A tyrosine lies exposed on a surface helix of the target, an ASCH domain-containing protein from Eubacteriales, with a second tyrosine directly after it. A flat, mostly greasy ring with a polar tip can take contacts of several kinds, so it makes a good landmark. Both the structures and the outcomes described here were computed, and none was measured in a laboratory.

Target sequence: MLHEMRLKPDPFEGIEAGKKKIEFRLWDEKRRLIKPGDKILFTNTDTGQNILTYVVDIHKADSFVQLKEVLVKKNLIEENDFEPSTMLKYYSSEEEKEYGVVGVEIALLSD

The binder was a minibinder of 78 residues, and this was the first template.

Starting binder sequence: SLEELRKRIVRAKEEVKKNKDYKGLAAVFLNYLEELMEAKTREEVDRIADELRDAIDFKEPPPSVAAAFKQILEEVLQ

Here is the predicted structure of the unmutated complex.
Amino acid sequence: MLHEMRLKPDPFEGIEAGKKKIEFRLWDEKRRLIKPGDKILFTNTDTGQNILTYVVDIHKADSFVQLKEVLVKKNLIEENDFEPSTMLKYYSSEEEKEYGVVGVEIALLSD
Amino acid sequence: SLEELRKRIVRAKEEVKKNKDYKGLAAVFLNYLEELMEAKTREEVDRIADELRDAIDFKEPPPSVAAAFKQILEEVLQ
């Protein structure tokens, strides 16, 4: 299944460089459709460029703090790779509790 | 003026609280209105407004819903 998602330039460029391997979102109705083996087409919000990825795995947790702890423990990210408080720019604490959270592990198809 | 801006923010908060269909977006919008209430300079107002526009788009609501919330913001910023 193909999913479409938008990214700001910095995280988009992180995927292009092979440095960003986890995309953080709420485990909302749209994200719950994403399964390992699916594809995600990311669109750069500034340039309109696209990049095609595939889903390696889905990592769920009750909060972004918990998710970070799990991913660091699995050696999928380092402590400084993600600051959970940055998600408050996009999501309320109430939404985080209602939906839970997800780290979508992605890889470039050319890899 | 900042005083007139704050009066418009109070009215906008009341309107946004009535939205029961998009509670998550409404909650985020209200958080940004609180930040605007504390803004002390025009530069801070503009930065917070830009961040709110980005947050609305990031949540990917239906286009009509995005337009409605953005219109509320533009009326505040007049």
């Amino acid at each position: 299944m193909l999913h479409e998602m938008r990214l700001k330039p910095d995280p988009f460029e992180g995927i292009e460089a092979g440095k960003k391997k986890i995309e953080f979102r709420l485990w909302d109705e749209k994200r719950r459709l994403i399964k390992p083996g699916d594809k995600i087409l990311f669109t750069n919000t500034d340039t309109g460029q696209n990049i095609l990825t595939y889903v390696v795995d889905i990592h769920k947790a009750d909060s972004f703090v918990q998710l970070k702890e799990v991913l660091v423990k699995k050696n999928l990210i380092e402590e400084n790779d993600f600051e959970p408080s940055t998600m408050l720019k996009y999501y309320s604490s109430e939404e985080e509790k209602e939906y839970g959270v997800v780290g979508v592990e992605i890889a470039l198809l050319s890899d | 003026s900042l005083e007139e801006l704050r009066k418009r923010i109070v009215r906008a908060k009341e309107e946004v609280k009535k939205n029961k269909d998009y509670k998550g977006l409404a909650a985020v919008f209200l958080n940004y209105l609180e930040e605007l209430m504390e803004a002390k300079t025009r530069e801070e107002v503009d930065r917070i407004a830009d961040e709110l526009r980005d947050a609305i788009d990031f949540k990917e609501p239906p286009p009509s819903v995005a337009a409605a919330f953005k219109q509320i913001l533009e009326e505040v910023l007049q």

The landmark is the target's Y90, followed by Y91. Around it lie basic residues, among them the target's R6, K8, R25, K30, R31 and K89, with acidic E23 and E95 also nearby. In the starting model, the binder's helix 2 placed V28 against Y91 and Y32 against K89, where Y32 also hydrogen-bonded to the backbone. Helix 3 supplied most of the rest: D54 paired with K8, F58 lay against R25, Y90 and Y91, and K59 reached the backbone of Y90 and the charge of E95.

The first variant carried D to L at position 57, in helix 3 of the binder. The aspartate had no lasting contact with the target, so the mutation exchanged a charge for a greasy side chain at a quiet spot. The predicted effect was negative. The model could not place the leucine reliably against the target, and the contacts alone do not explain the loss. The template stayed as it was.

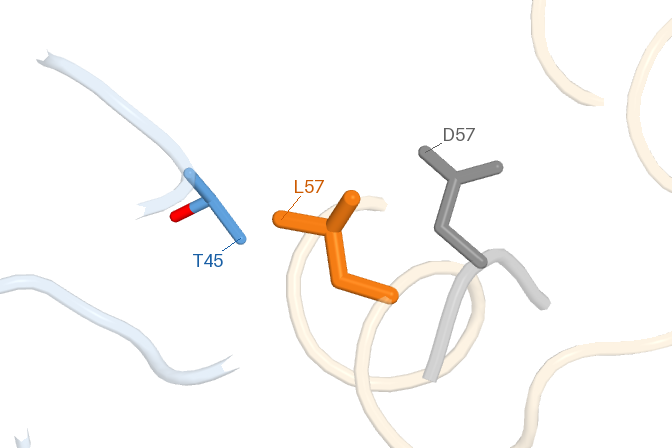
D to L at position 57 of the binder, with the old side chain in gray, the new one in orange and the target's T45 in blue. Each close-up shows one of several predicted models, with close polar atoms joined by dashes; the text follows the consensus of the predictions, so the two can differ.

Next came K to L at position 59, also in helix 3. The lysine hydrogen-bonded to the backbone of the target's Y90 and formed a salt bridge with E95. For this variant the predicted effect was negative, and the template was kept. Leucine had no dependable placement in the model. A likely reason is that it carries no charge to pair with E95 and no polar group to replace the hydrogen bond.

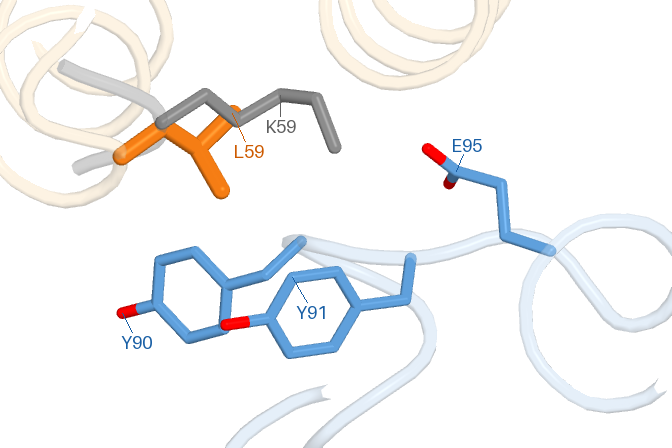
K to L at position 59 of the binder, with the target's Y90, Y91 and E95.

The same lysine was then changed to another basic residue, K to R at position 59. The contacts at stake were again the backbone of Y90 and the charge of E95. The predicted effect was strongly positive, and R59 entered the template. Arginine kept both contacts, while the neighboring E60 now hydrogen-bonded to the backbone of the target's R6 and paired with R31. Arginine's larger charged group may suit this spot better, though its own listed contacts did not change in kind.

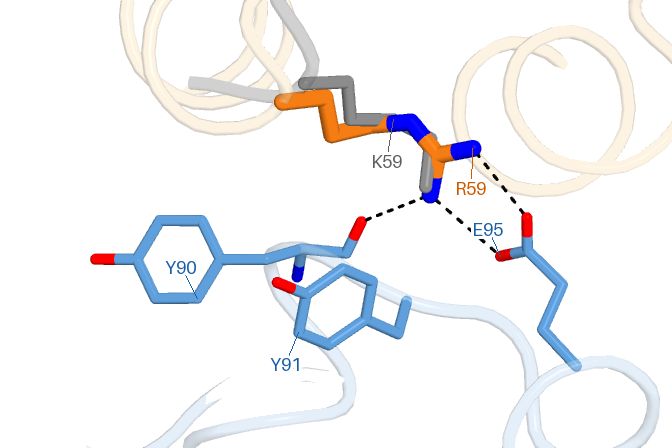
K to R at position 59 of the binder, with the target's Y90, Y91 and E95.

With R59 in place, D to L at position 57 was tried again. In this template the aspartate made only light contact with the target's R6. The predicted effect was strongly negative, so D57 remained. The leucine now rested against T45, but E60 lost its hydrogen bond and its salt bridge with R31, keeping only looser contact with R6. Removing a negative charge beside basic R6 probably did not help.

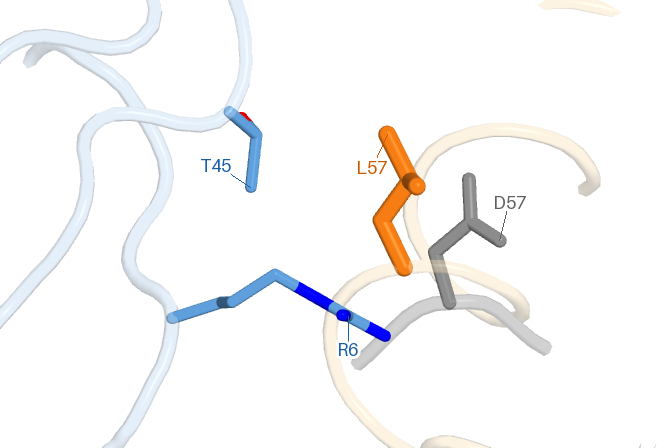
D to L at position 57 of the binder, with the target's R6 and T45.

Attention moved to helix 2 of the binder, with V to D at position 28. The valine sat against the two target tyrosines, Y90 and Y91, offering a small nonpolar surface. The predicted effect was strongly negative, and V28 stayed. No reliable position emerged for the aspartate. The likely reason is polarity: a charged side chain is a poor partner for the faces of aromatic rings.

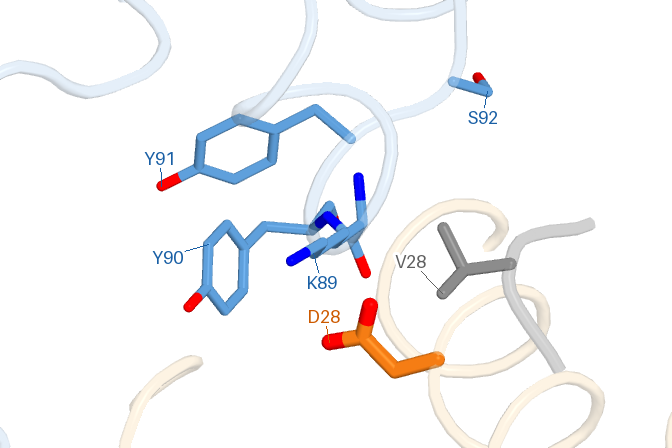
V to D at position 28 of the binder, with the target's K89, Y90, Y91 and S92.

F to V at position 58 tested a smaller nonpolar side chain in helix 3. The phenylalanine touched the target's R25, M87, Y90 and Y91. Here the predicted effect was negative, and the phenylalanine was retained. Valine kept only the contact with Y90, even as D54 and E60 settled against K8 and R6. Its smaller size probably left part of the surface uncovered.

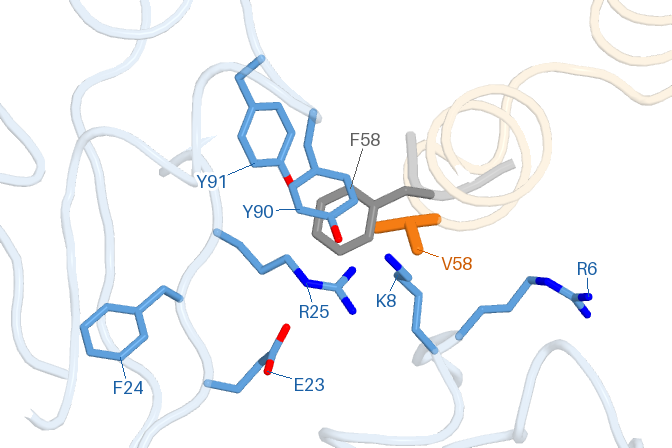
F to V at position 58 of the binder, with the target's R6, K8, E23, F24, R25, Y90 and Y91.

The next variant put a polar residue at the same place: F to N at position 58, facing the same group of R25, M87, Y90 and Y91. The predicted effect was strongly negative, which left the template unchanged. The asparagine had no trustworthy pose in the model. It is both smaller and more polar than phenylalanine, so it likely could not replace the lost nonpolar contact.

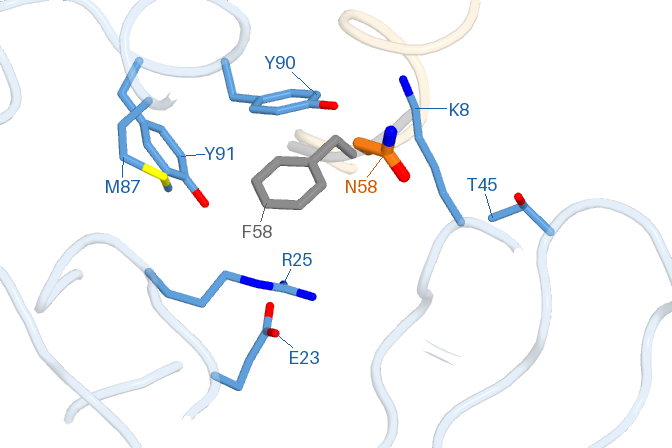
F to N at position 58 of the binder, with the target's K8, E23, R25, T45, M87, Y90 and Y91.

Two mutations then came together, F to S at position 58 and E to W at position 60. F58 held the contacts just described, while E60, in the loop after helix 3, hydrogen-bonded to the backbone of R6 and paired with K30 and R31. The predicted effect was strongly negative, and neither mutation was carried forward. Neither new side chain could be placed with confidence. Serine offers far less nonpolar surface and tryptophan has no charge, but this pair alone cannot divide the blame.

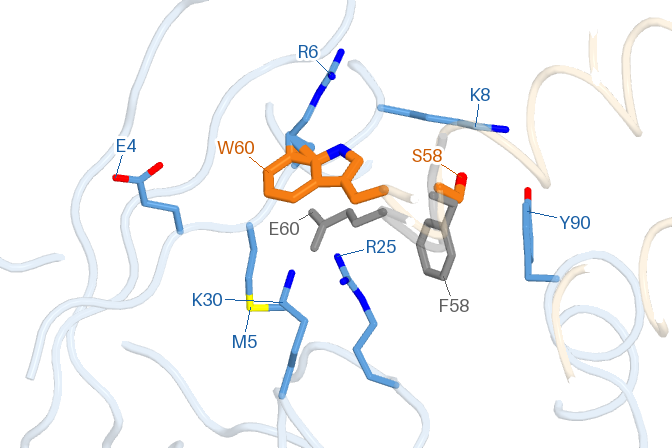
F to S at position 58 and E to W at position 60 of the binder, with the target's E4, M5, R6, K8, R25, K30 and Y90.

Position 57 came up again, this time with D to S. The aspartate still only brushed R6. The predicted effect was negative, and D57 was kept. Serine made light contact with R6 and T45, and D54 gained contacts with K8 and Y90, including a hydrogen bond to Y90. E60, however, lost its hydrogen bond to the backbone of R6 and its salt bridge with R31. As with leucine, the missing negative charge is a plausible cause.

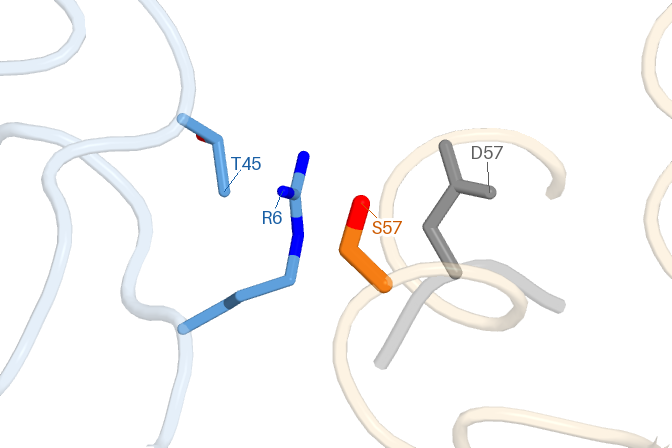
D to S at position 57 of the binder, with the target's R6 and T45.

E to W at position 60 was next tried alone. The glutamate's hydrogen bond to the backbone of R6 and its salt bridges with K30 and R31 were all at stake. The predicted effect was negative, so E60 stayed. Tryptophan did find a place, against the target's E4, M5 and R6. That broad contact probably did not make up for losing a negative charge among basic residues.

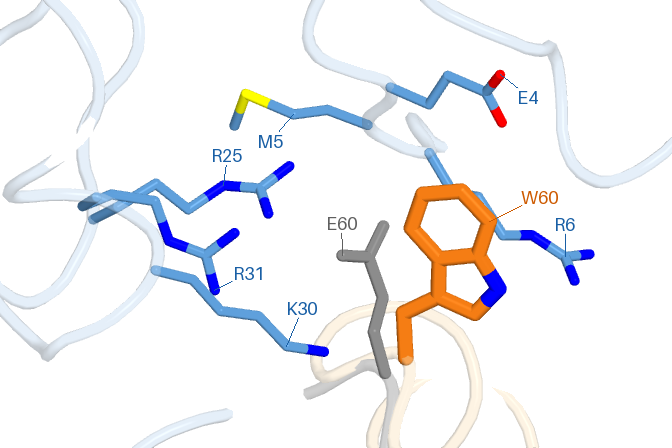
E to W at position 60 of the binder, with the target's E4, M5, R6, R25, K30 and R31.

F to Y at position 58 was the gentlest change yet at this site, adding one hydroxyl to the ring that touched R25, M87, Y90 and Y91. The predicted effect was negative, and the template still held phenylalanine. Yet tyrosine kept all four contacts and added hydrogen bonds to E23, R25 and the backbone of F24. The contacts do not explain this result, a reminder that a longer list of interactions is not always a better predicted interface.

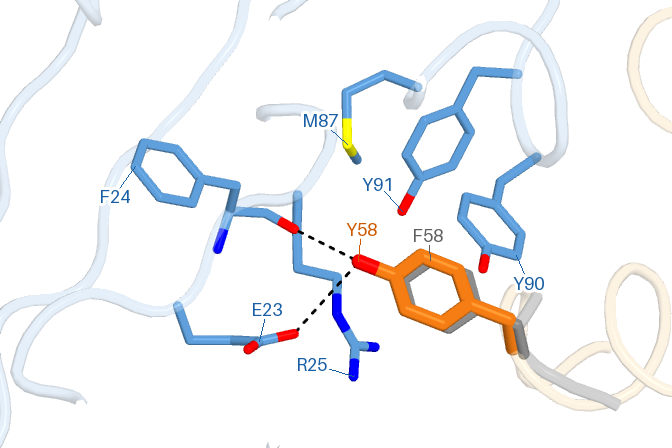
F to Y at position 58 of the binder, with the target's E23, F24, R25, M87, Y90 and Y91.

The next variant carried D to Y at position 54, in helix 3. The aspartate formed a salt bridge with the target's K8, and the mutation gave up that charge for an aromatic ring. The predicted effect was positive, and Y54 joined R59 in the template. Tyrosine lay against L7, K8, T45 and Y90 and hydrogen-bonded to the backbone of K8. Nearby, A55 and R59 gained contact with Y90, and the backbone of F58 hydrogen-bonded to R25. The larger ring likely covered more surface than the aspartate had.

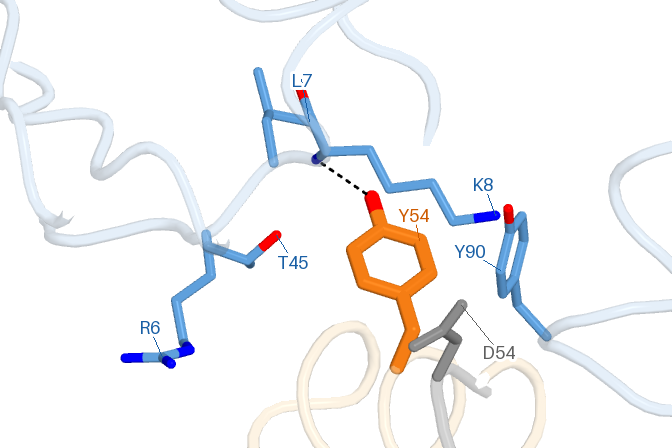
D to Y at position 54 of the binder, with the target's R6, L7, K8, T45 and Y90.

In helix 2, G to R at position 24 placed a long basic side chain where glycine had only grazed the target's S92 and E95. The predicted effect was negative, and the glycine remained. Arginine touched E95 and formed a salt bridge with E98, so opposite charges did meet. Nothing in these contacts accounts for the loss.

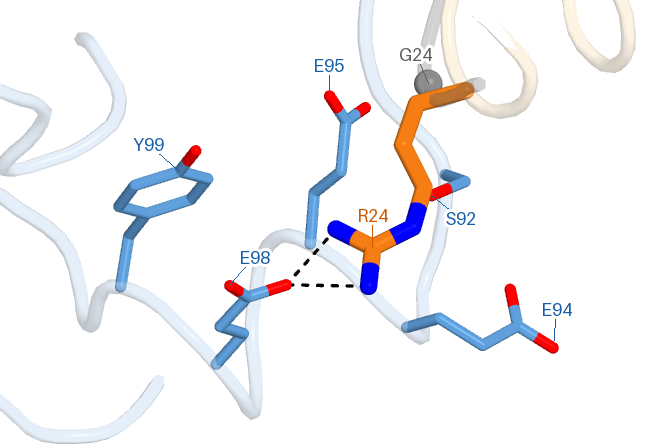
G to R at position 24 of the binder, with the target's S92, E94, E95, E98 and Y99.

The new tyrosine was tested in turn by Y to H at position 54. It had been touching L7, K8, T45 and Y90 and hydrogen-bonding to the backbone of K8. The predicted effect was negative, and Y54 held its place. Histidine kept contact only with K8. Its smaller, more polar ring probably covered too little of the surface.

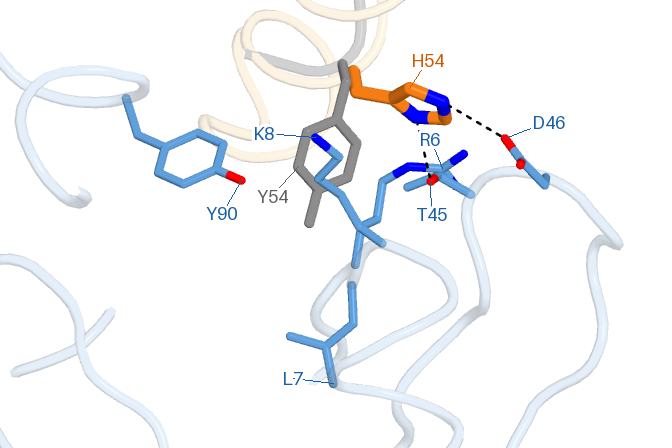
Y to H at position 54 of the binder, with the target's R6, L7, K8, T45, D46 and Y90.

F to K at position 58 brought a positive charge to the spot touching R25, M87, Y90 and Y91. The predicted effect was strongly negative, and F58 stayed. Lysine paired with E23 and still touched R25 and Y90, and the backbone hydrogen bond to R25 survived. But contact with M87 and Y91 was gone, and R59 no longer lay against Y90. Lysine's charge also sat close to the like charge of R25, a probable source of the penalty.

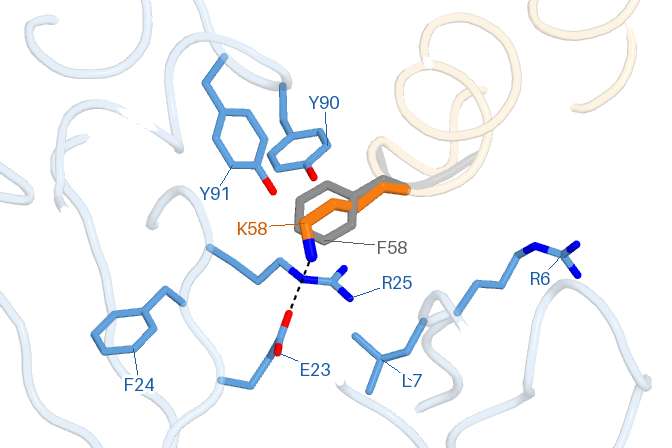
F to K at position 58 of the binder, with the target's R6, L7, E23, F24, R25, Y90 and Y91.

G to Q at position 24 returned to the glycine that grazed S92 and E95, now with a polar but uncharged side chain. The predicted effect was neutral, and the template kept its glycine. Glutamine hydrogen-bonded to S92 and touched E95. These extra contacts brought no clear predicted gain.

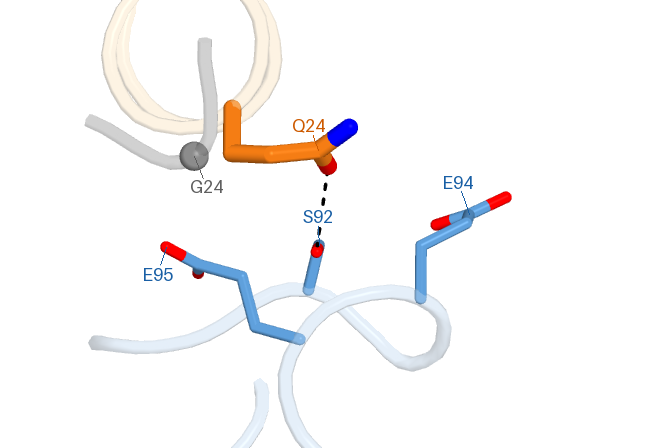
G to Q at position 24 of the binder, with the target's S92, E94 and E95.

Another pair followed: Y to W at position 32 in helix 2, and E to D at position 60 in the loop. Y32 hydrogen-bonded to the backbone of K89. E60 did the same with the backbone of R6 and paired with R25, K30 and R31. The predicted effect was positive, and both mutations entered the template. Tryptophan kept the hydrogen bond and lay against K89. The shorter aspartate paired with R6 instead, while its backbone hydrogen-bonded to K30, and D57 came to rest against R6. The larger ring and the retained negative charge both fit the site, but which mutation mattered more is unknown.

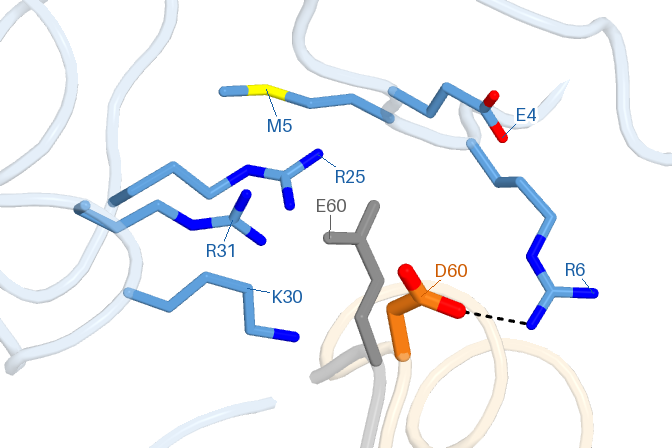
E to D at position 60 of the binder, with the target's E4, M5, R6, R25, K30 and R31.

F to E at position 58 set a negative charge where phenylalanine touched R25, M87, Y90 and Y91, near a target arginine that might have welcomed it. The predicted effect was strongly negative, and the phenylalanine was kept. Glutamate had no reliable position, and no pairing with R25 appeared. Losing the nonpolar ring is the likeliest cause.

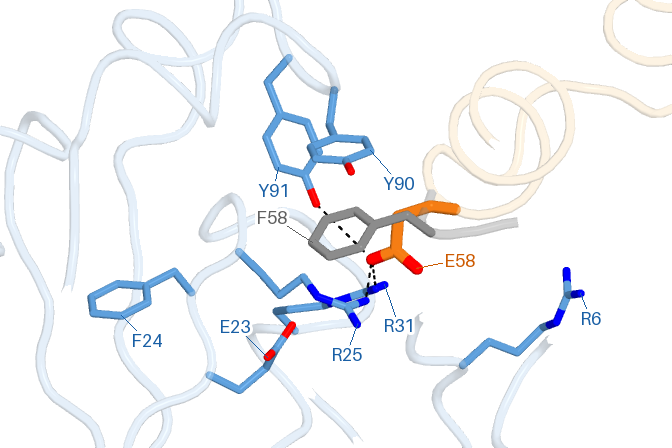
F to E at position 58 of the binder, with the target's R6, E23, F24, R25, R31, Y90 and Y91.

One more pair combined D to L at position 57 with A to E at position 66, in helix 4. D57 now touched R6 and formed a salt bridge with it, whereas A66 had no lasting contact. The predicted effect was neutral, so neither mutation was adopted. Leucine touched R6 and T45, with a backbone hydrogen bond to R6, and E66 formed its own salt bridge with R6. The new negative charge may have offset the lost one, though the pair was never separated.

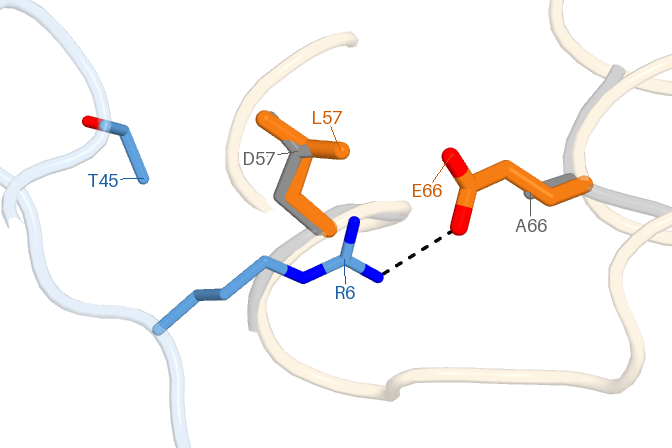
D to L at position 57 and A to E at position 66 of the binder, with the target's R6 and T45.

The best design overall was therefore the template carrying Y32W, D54Y, K59R and E60D, with a strongly positive predicted effect relative to the start.

Final binder sequence: SLEELRKRIVRAKEEVKKNKDYKGLAAVFLNWLEELMEAKTREEVDRIADELRYAIDFRDPPPSVAAAFKQILEEVLQ

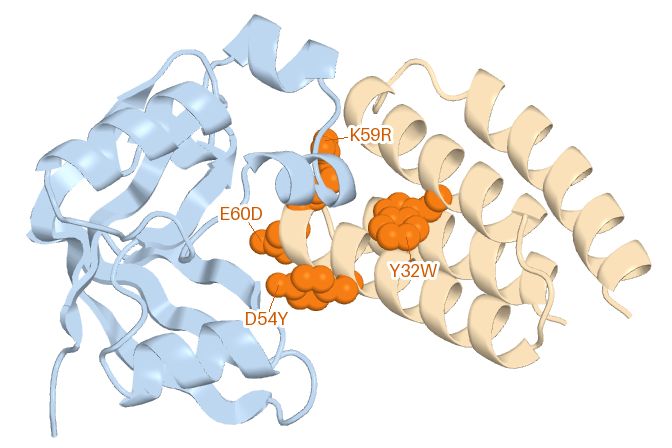
The whole final complex, with the target in pale blue, the binder in pale orange and the side chains that differ from the start as orange spheres.

What, then, does this target want from a binder? The predictions favored a nonpolar center facing the target's Y90 and Y91. Position 58 carried much of it, and phenylalanine was preferred there: valine and tyrosine were predicted to be worse, and asparagine, lysine and glutamate much worse. Position 28 wanted a nonpolar side chain too, at least in preference to aspartate. At position 54, a tyrosine reaching L7, K8, T45 and Y90 was favored over both aspartate and histidine.

Around that center, charge mattered. Position 59 favored a basic side chain, arginine above lysine, to meet E95 and the backbone of Y90. Position 60 favored an acidic one near the target's basic residues, with tryptophan predicted to be worse. Aspartate was accepted there, but only alongside the tryptophan at position 32, so the merit of each remains open. Position 57 favored aspartate over serine or leucine, although leucine came out neutral when a glutamate was added at position 66.

The things to avoid were polar or charged replacements at the nonpolar center, and the loss of acidic side chains facing R6 and its basic neighbors. Position 24 offered little: glutamine was neutral there and arginine negative, despite new contacts. Added contacts, then, were not enough by themselves to predict a better design.